How does a small helical protein grip a surface that mixes oily side chains with charged ones? The target, a helix-turn-helix domain-containing protein from Mycobacteriales, presents a phenylalanine and isoleucines alongside arginines, so a binder must cover nonpolar surface without leaving charges buried and unpaired. All structures and binding effects described here are computed predictions, and none comes from a laboratory measurement.

The target sequence is: MSAKTTTPHFMSLQDAAVRTGFSVFTFREKIASGELPAYRLSDKPGSAIRVKVADVDATMKPVIPAEIYADRQAGTR

The starting design, a 93-residue minibinder, is: SIYLRKAKKIVKEAINALKGVDKQWATIFKLLYDDLEDYKDEEKMLNEVEEALEHAIKYFKARSGKKSNRKAAKDLEKLLKKIKKVIKAYKNQ

A model of the two together, with the target as the first chain:
Amino acid sequence: MSAKTTTPHFMSLQDAAVRTGFSVFTFREKIASGELPAYRLSDKPGSAIRVKVADVDATMKPVIPAEIYADRQAGTR
Amino acid sequence: SIYLRKAKKIVKEAINALKGVDKQWATIFKLLYDDLEDYKDEEKMLNEVEEALEHAIKYFKARSGKKSNRKAAKDLEKLLKKIKKVIKAYKNQ
């Protein structure tokens, strides 16, 4: 079975850290600031929290603005 | 486990120390509290608590012009000493 047919939409903060190379603490900061939505199965304290894979990937910003890359690629010749 | 119980107590004390001082930092420790049972490796779980306390202390010390921030840093330093003792005990068992 390929990952493309069934891709998890949610991941743990530990998985987000592995995926991005940033710390779990970084993702807790982003959740606390409102930059990254978090979800849980129940409202009970200690219920595991998860984040959407797409939201995690969207936190990654290019060091050089994307329009600069597009300008370089679209350059003549 | 006794180490999970000790970690939960320390994190809950951090939440209480930060209520009314800094909502974002209180939320960070609440999220940590919710994650503690997710760790399969107890040593990693304990180290995460220590790291969170160290980050918070650094943050509040950098902003020590505010009296409440100075008090928060001192309260969290007491908790950092507690978690360091828990980690030492864990490693010595």

The binder meets the target mainly through its second and third helices. Each mutant is made from the running best, initially the starting design, and compared with it.

Binder Ile28 rests against target Phe25, Arg28, Glu29 and Ala32, and binder Asp35 forms a salt bridge with that arginine. Is the Ile28Val, Asp35Pro mutant predicted to bind more strongly?

No, it is predicted to bind far more weakly, with no reliable bound arrangement, and is set aside. Proline probably distorts the second helix as well as removing a charge, while valine offers less surface, but their effects cannot be separated.

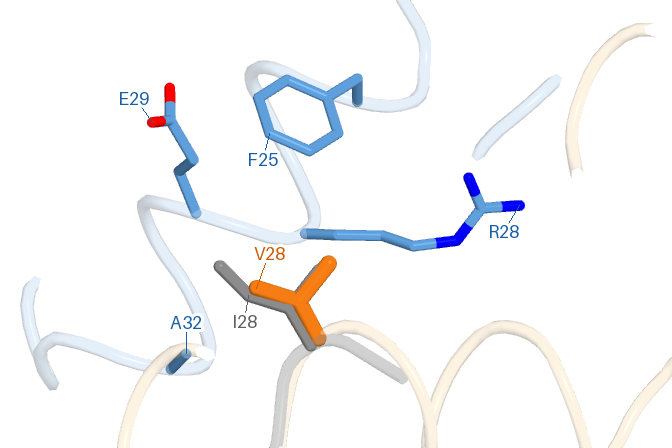
Ile28Val is laid onto the earlier pose, with the old side chain gray, the new one orange, and target Phe25, Arg28, Glu29 and Ala32 blue. These views use one predicted model apiece and draw its polar contacts as dashes; the text follows the consensus of the predictions, so the two can differ.

Binder Asp35 and Glu48, on neighboring helices, both pair with the charge of target Arg28. Can I make Asp35Asn and Glu48Tyr without expecting to lose binding?

No, predicted binding drops sharply, and the starting design stays. The binder cannot be placed with confidence, plausibly because the arginine loses both acidic partners at once.

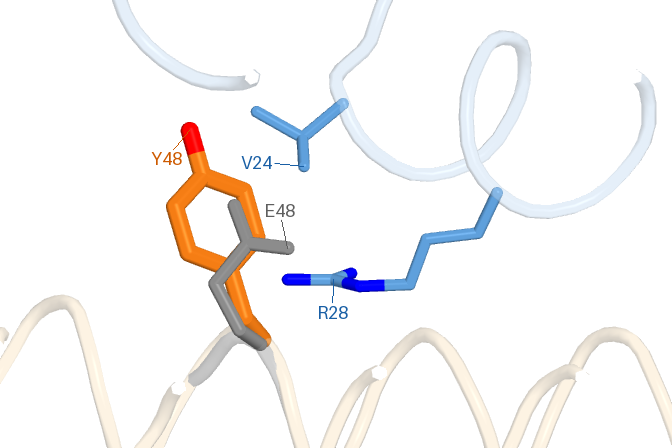
Glu48Tyr is overlaid on the earlier pose beside target Val24 and Arg28.

Binder Gln24 touches target Ala32, while binder Asp34 makes a salt bridge to target Arg40 and a hydrogen bond to the backbone of target Gly46. What do Gln24Met and Asp34Asn do to affinity?

Computed affinity decreases, so neither is kept. The bound geometry becomes uncertain. Asparagine has the shape of aspartate without its charge, which suggests the lost salt bridge as a cause, though the methionine may contribute.

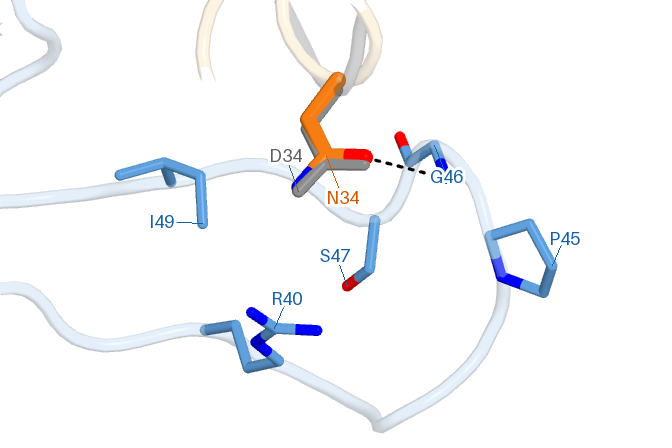
Asp34Asn is shown with target Arg40, Gly46 and Ile49.

Binder Glu48 reaches from the third helix to form its salt bridge with target Arg28. Does Glu48Asp show enhanced predicted affinity over the running best?

Yes, predicted affinity is enhanced, and this mutant becomes the running best. The shorter Asp48 gives up the salt bridge in this model and only grazes target Val24, while binder Ala52 gains contact with target Phe25. A shorter acid may let the third helix settle more comfortably against the target.

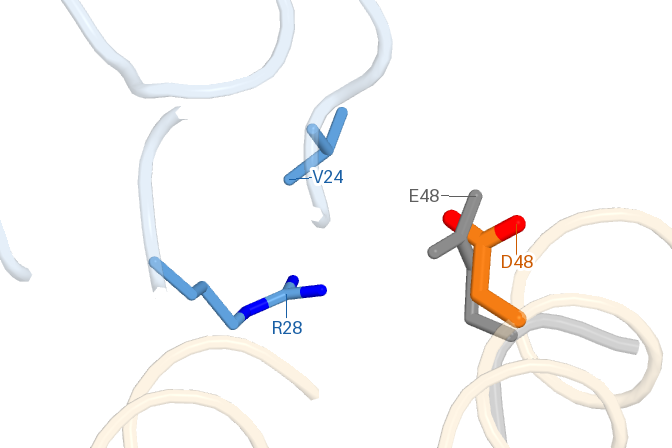
Glu48Asp is shown near target Val24 and Arg28.

Binder Trp25 lies against target Phe25, and binder Tyr39, in the loop after the second helix, hydrogen-bonds to target Arg28. Do Trp25Val and Tyr39Asn compromise binding?

Yes, modelled binding is severely compromised, and the pair is discarded. No convincing complex emerges. Replacing two large aromatic residues with small ones probably strips contact from both ends of the helix.

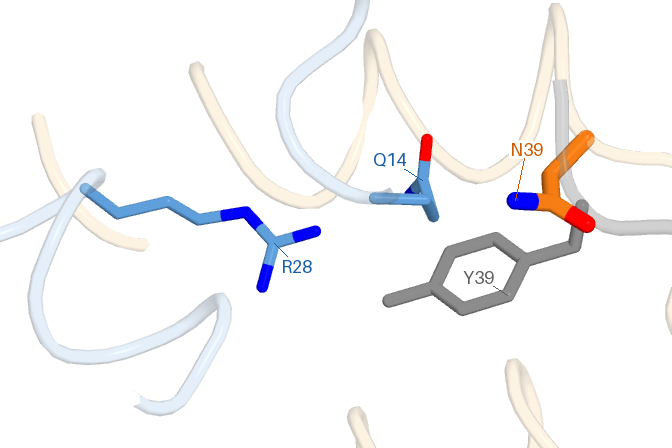
Tyr39Asn is superimposed on the earlier pose with target Gln14 and Arg28.

Binder His55, on the third helix, also touches target Phe25. Is the His55Arg mutant predicted to bind more strongly?

No, the prediction is comparable, so the running best stands. Arg55 still leans on the phenylalanine, while binder Ile28 loses contact with target Ala32. The long arginine side chain seems an adequate substitute for the histidine ring.

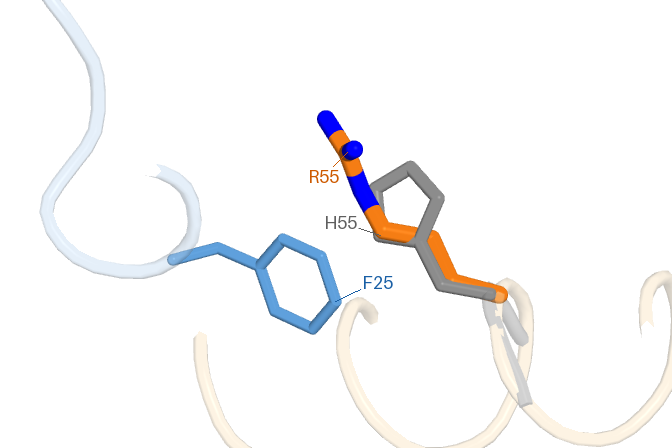
His55Arg is shown beside target Phe25.

Binder Leu31 nestles among target Arg28, Ile31 and Ile49, and binder Asp34 pairs with target Arg40. Can I introduce Leu31Ala and Asp34Asn and expect binding to hold?

No, binding is predicted to fall steeply, and the mutant, which has no dependable pose, is dropped. Alanine probably leaves a gap over the nonpolar patch, while asparagine again removes the charge facing target Arg40.

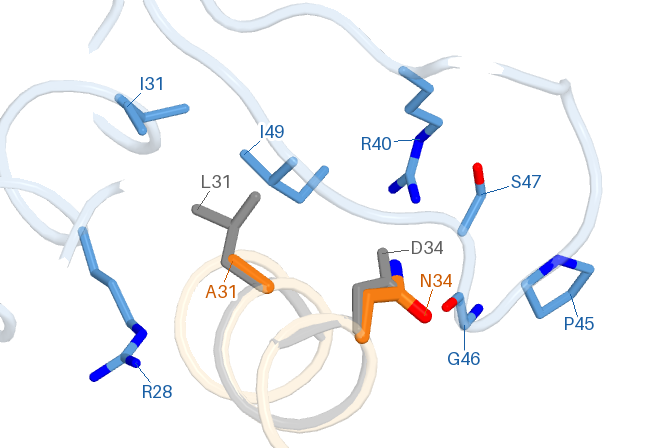
Leu31Ala and Asp34Asn are laid onto the earlier pose among target Arg28, Ile31, Arg40, Gly46 and Ile49.

Binder Ile28 sits amid target Phe25, Arg28, Glu29 and Ala32, with binder Asp35 balancing the arginine's charge. How do Ile28Tyr and Asp35Met affect affinity?

Predicted affinity decreases greatly, and neither is carried forward. With no trustworthy bound structure, the cause can only be inferred: tyrosine may crowd a snug space, and methionine cannot form a salt bridge.

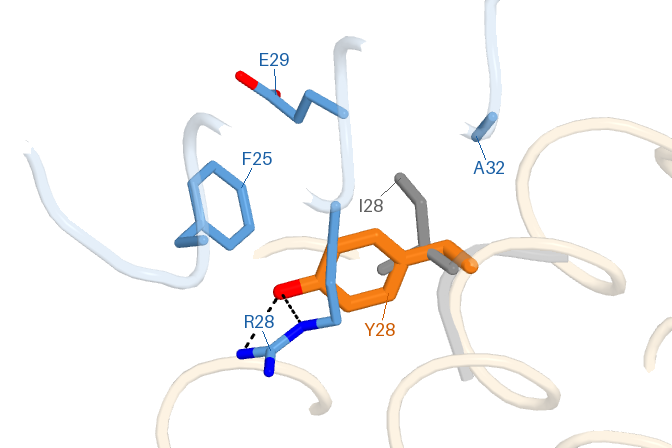
Ile28Tyr is shown with target Phe25, Arg28, Glu29 and Ala32.

Binder Asp38 forms a salt bridge with target Arg50, and binder His55 contacts target Phe25. Does the Asp38His, His55Lys mutant show enhanced affinity over the running best?

Yes, computed affinity is enhanced, and both mutations join Asp48 in the running best. His38 trades the salt bridge for a hydrogen bond to the backbone of target Gly46 and contact with target Ala48, while Lys55 stays against the phenylalanine. A closer fit to the target's loop may help, as may lysine's flexible carbon chain, but neither mutation can be credited alone.

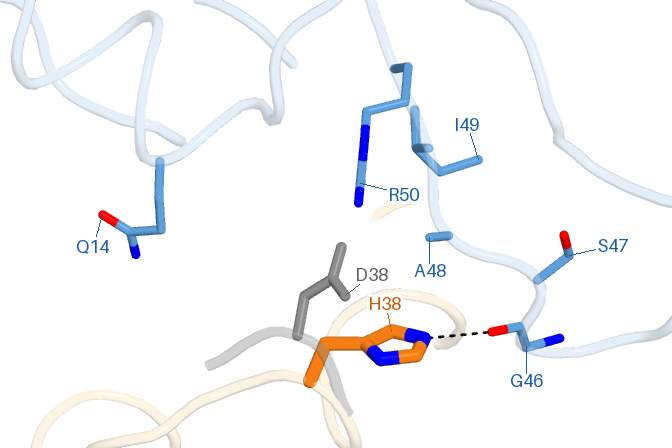
Asp38His is shown near target Gln14, Gly46, Ala48 and Arg50.

Binder Trp25 presses on target Phe25, which binder Ala52 now only brushes. Do Trp25Met and Ala52Ser compromise binding?

They don't; they are predicted to strengthen it, and this mutant becomes the running best. Met25 and Ser52 both meet the phenylalanine. Binder Asp35 and Tyr39 gain hydrogen bonds to target Gln14, and binder His38 gains one to the backbone of target Ala48. Meanwhile Tyr39 loses its bond to target Arg28, and binder Ile28 leaves target Ala32. Together, the two mutations may allow the binder to shift into a better polar fit.

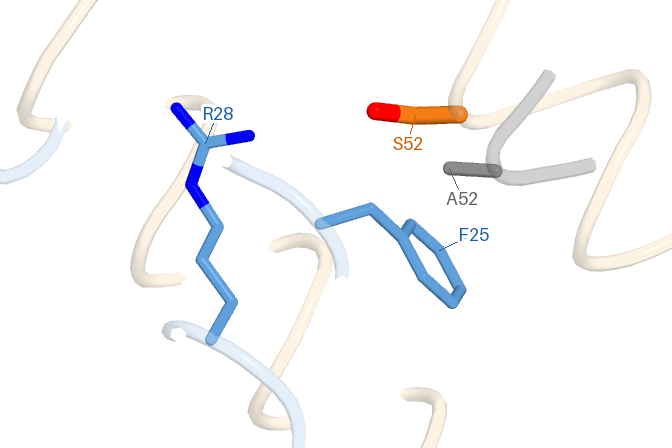
Ala52Ser is shown with target Phe25 and Arg28.

Binder Leu31 covers target Arg28, Ile31 and Ile49, and binder Ser52 adjoins target Phe25. Is the Leu31Pro, Ser52Phe mutant predicted to bind more strongly?

No, it is predicted to bind much more weakly and is rejected. Its placement on the target is unresolved. Proline likely disrupts the middle of the second helix, and phenylalanine may be too large for the space serine occupies.

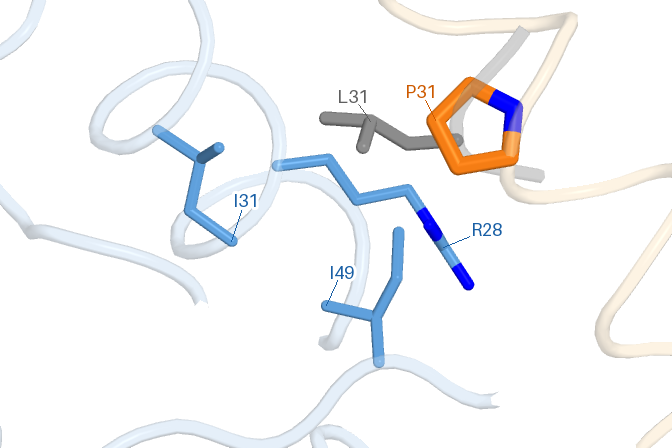
Leu31Pro is shown against target Arg28, Ile31 and Ile49.

Binder Glu51 makes only glancing contact with target Ser23, while its neighbor Ser52 touches target Phe25. Can I make Glu51Leu and Ser52Lys without expecting a loss of binding?

No, modelled binding drops heavily, no credible pose is found, and the running best is unchanged. This is another large residue at binder position 52 in a poor mutant, which hints at limited room, although each comes with a second mutation.

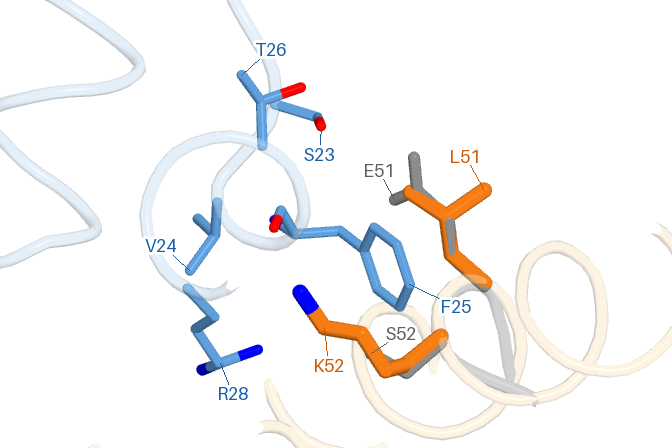
Glu51Leu and Ser52Lys are overlaid on the earlier pose near target Ser23, Phe25 and Arg28.

In the running best, binder Asp48 now forms a salt bridge with target Arg28. What effect does the reversal Asp48Glu have on affinity?

Predicted affinity decreases, so aspartate stays. Glu48 keeps the salt bridge and binder Tyr39 regains its hydrogen bond to target Arg28, but binder Asp35 loses its bond to target Gln14. Aspartate has now outranked glutamate in two backgrounds. Since their charge is the same, the extra length probably makes for a poorer fit.

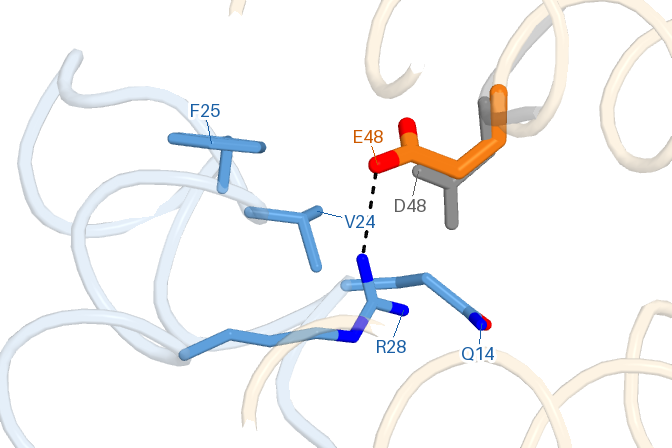
Asp48Glu is shown with target Gln14, Val24, Phe25 and Arg28.

Binder Leu31 fits against target Arg28, Ile31 and Ile49, while binder Asp35 bonds to target Gln14 and Arg28. Does the Leu31Trp, Asp35Trp mutant show enhanced affinity?

No, computed affinity is greatly diminished, and the mutant is left behind. The model finds no secure way to seat it. Two bulky rings at the center of the interface probably hold the proteins apart, and the arginine also loses an acidic partner.

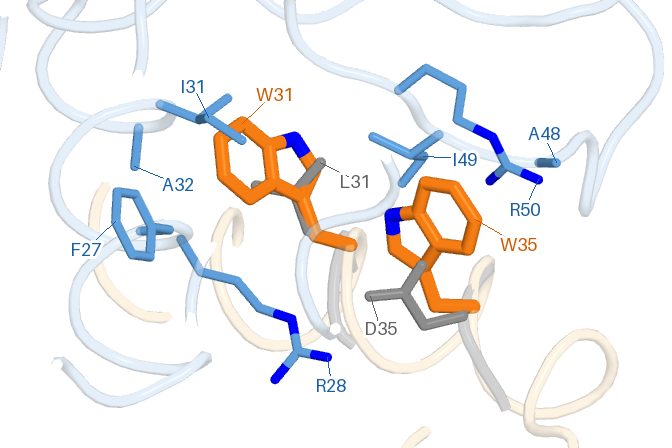
Leu31Trp and Asp35Trp are superimposed on the earlier pose among target Arg28, Ile31, Ala48 and Ile49.

With binder Leu31 lying on those same target residues, Arg28, Ile31 and Ile49, does Leu31Met compromise binding?

No, predicted binding is intact, though no better, so leucine is retained. Met31 keeps those contacts and also reaches target Ala32. A flexible nonpolar side chain of similar size seems to serve equally well, and added contact need not bring a gain.

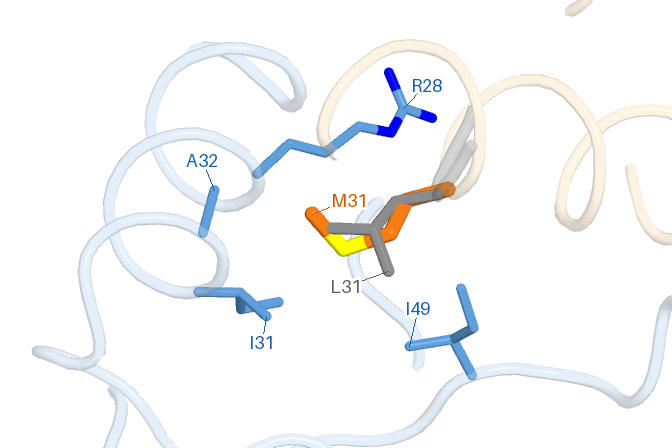
Leu31Met is shown with target Arg28, Ile31, Ala32 and Ile49.

Binder Glu37, on the second helix, scarcely reaches target Gly46. Is the Glu37Val mutant predicted to bind more strongly?

No, its predicted binding is comparable, and it is not adopted. Val37 is just as marginal a neighbor of the glycine, which probably explains why such a different side chain matters so little.

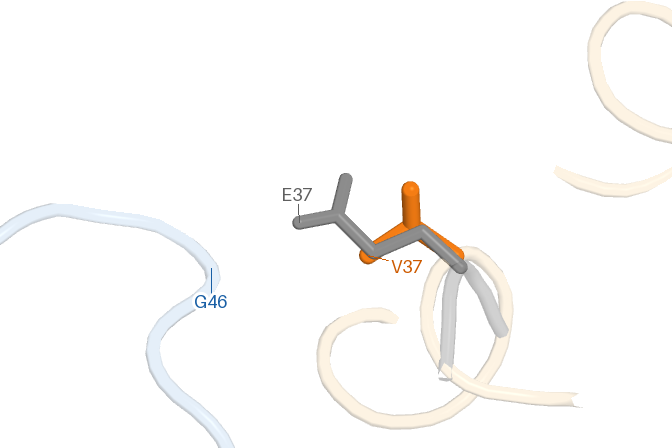
Glu37Val is shown near target Gly46.

Binder Gln24 skims target Ala32 and Ser33, while binder His38 touches target Ala48 and hydrogen-bonds to the backbone there and at target Gly46. Can I make Gln24Lys and His38Asp and expect to keep binding?

Yes, binding is predicted to hold about steady, and the running best remains. Lys24 lightly touches target Ala32, and Asp38 restores the salt bridge to target Arg50. Binder Asp34 gains a hydrogen bond to the backbone of target Gly46, while binder Asp35 and Tyr39 lose theirs to target Gln14. These gains and losses may roughly cancel.

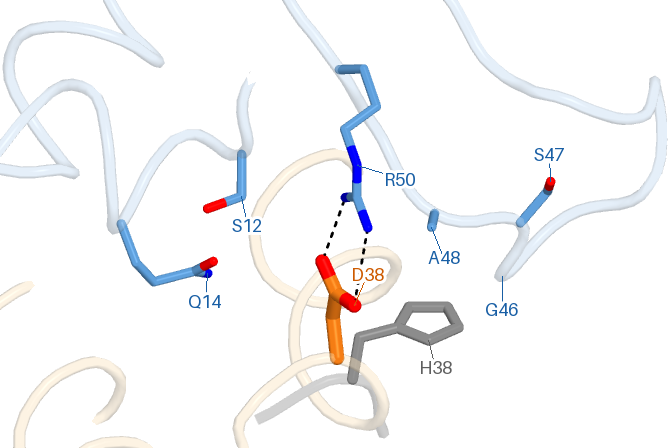
His38Asp is shown with target Gln14, Gly46, Ala48 and Arg50.

Which design ranks best overall?

It carries Trp25Met, Asp38His, Glu48Asp, Ala52Ser and His55Lys, has a confidently modelled interface, and is predicted to bind far better than the start.

Its sequence is: SIYLRKAKKIVKEAINALKGVDKQMATIFKLLYDDLEHYKDEEKMLNDVEESLEKAIKYFKARSGKKSNRKAAKDLEKLLKKIKKVIKAYKNQ

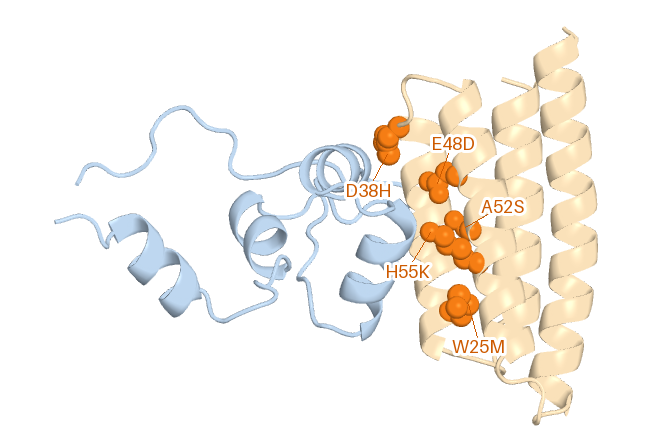
The final complex is shown with the target pale blue, the binder pale orange, and side chains that differ from the start as orange spheres.

What does this target want from a binder?

The predictions favor a second helix with medium-sized nonpolar residues at its center: binder Ile28 against target Phe25, Arg28 and Glu29, and leucine or methionine at binder position 31 against target Arg28, Ile31 and Ile49. Binder Thr27 and Leu32 extend this surface. Around it, acids meet the arginines, with binder Asp34 facing target Arg40 and binder Asp35 and Asp48 facing target Arg28. The preference for aspartate over glutamate at binder position 48 is the most cleanly isolated result.

Target Phe25 is best surrounded by binder Met25, a small Ser52 and a long Lys55, which also hydrogen-bonds to target Ser23. Binder Asp35 and Tyr39 offer hydrogen bonds to target Gln14. There appears to be more freedom at binder positions 24 and 37, and position 38 can use histidine for the target's loop backbone or aspartate for target Arg50.

The predictions disfavor proline in the second helix, loss of the acids at binder positions 34 and 35, shrinking the main nonpolar and aromatic contacts, and bulky replacements at binder positions 28, 31, 35 and 52. These cautions all come from paired mutations, so the cost of each single change remains an inference.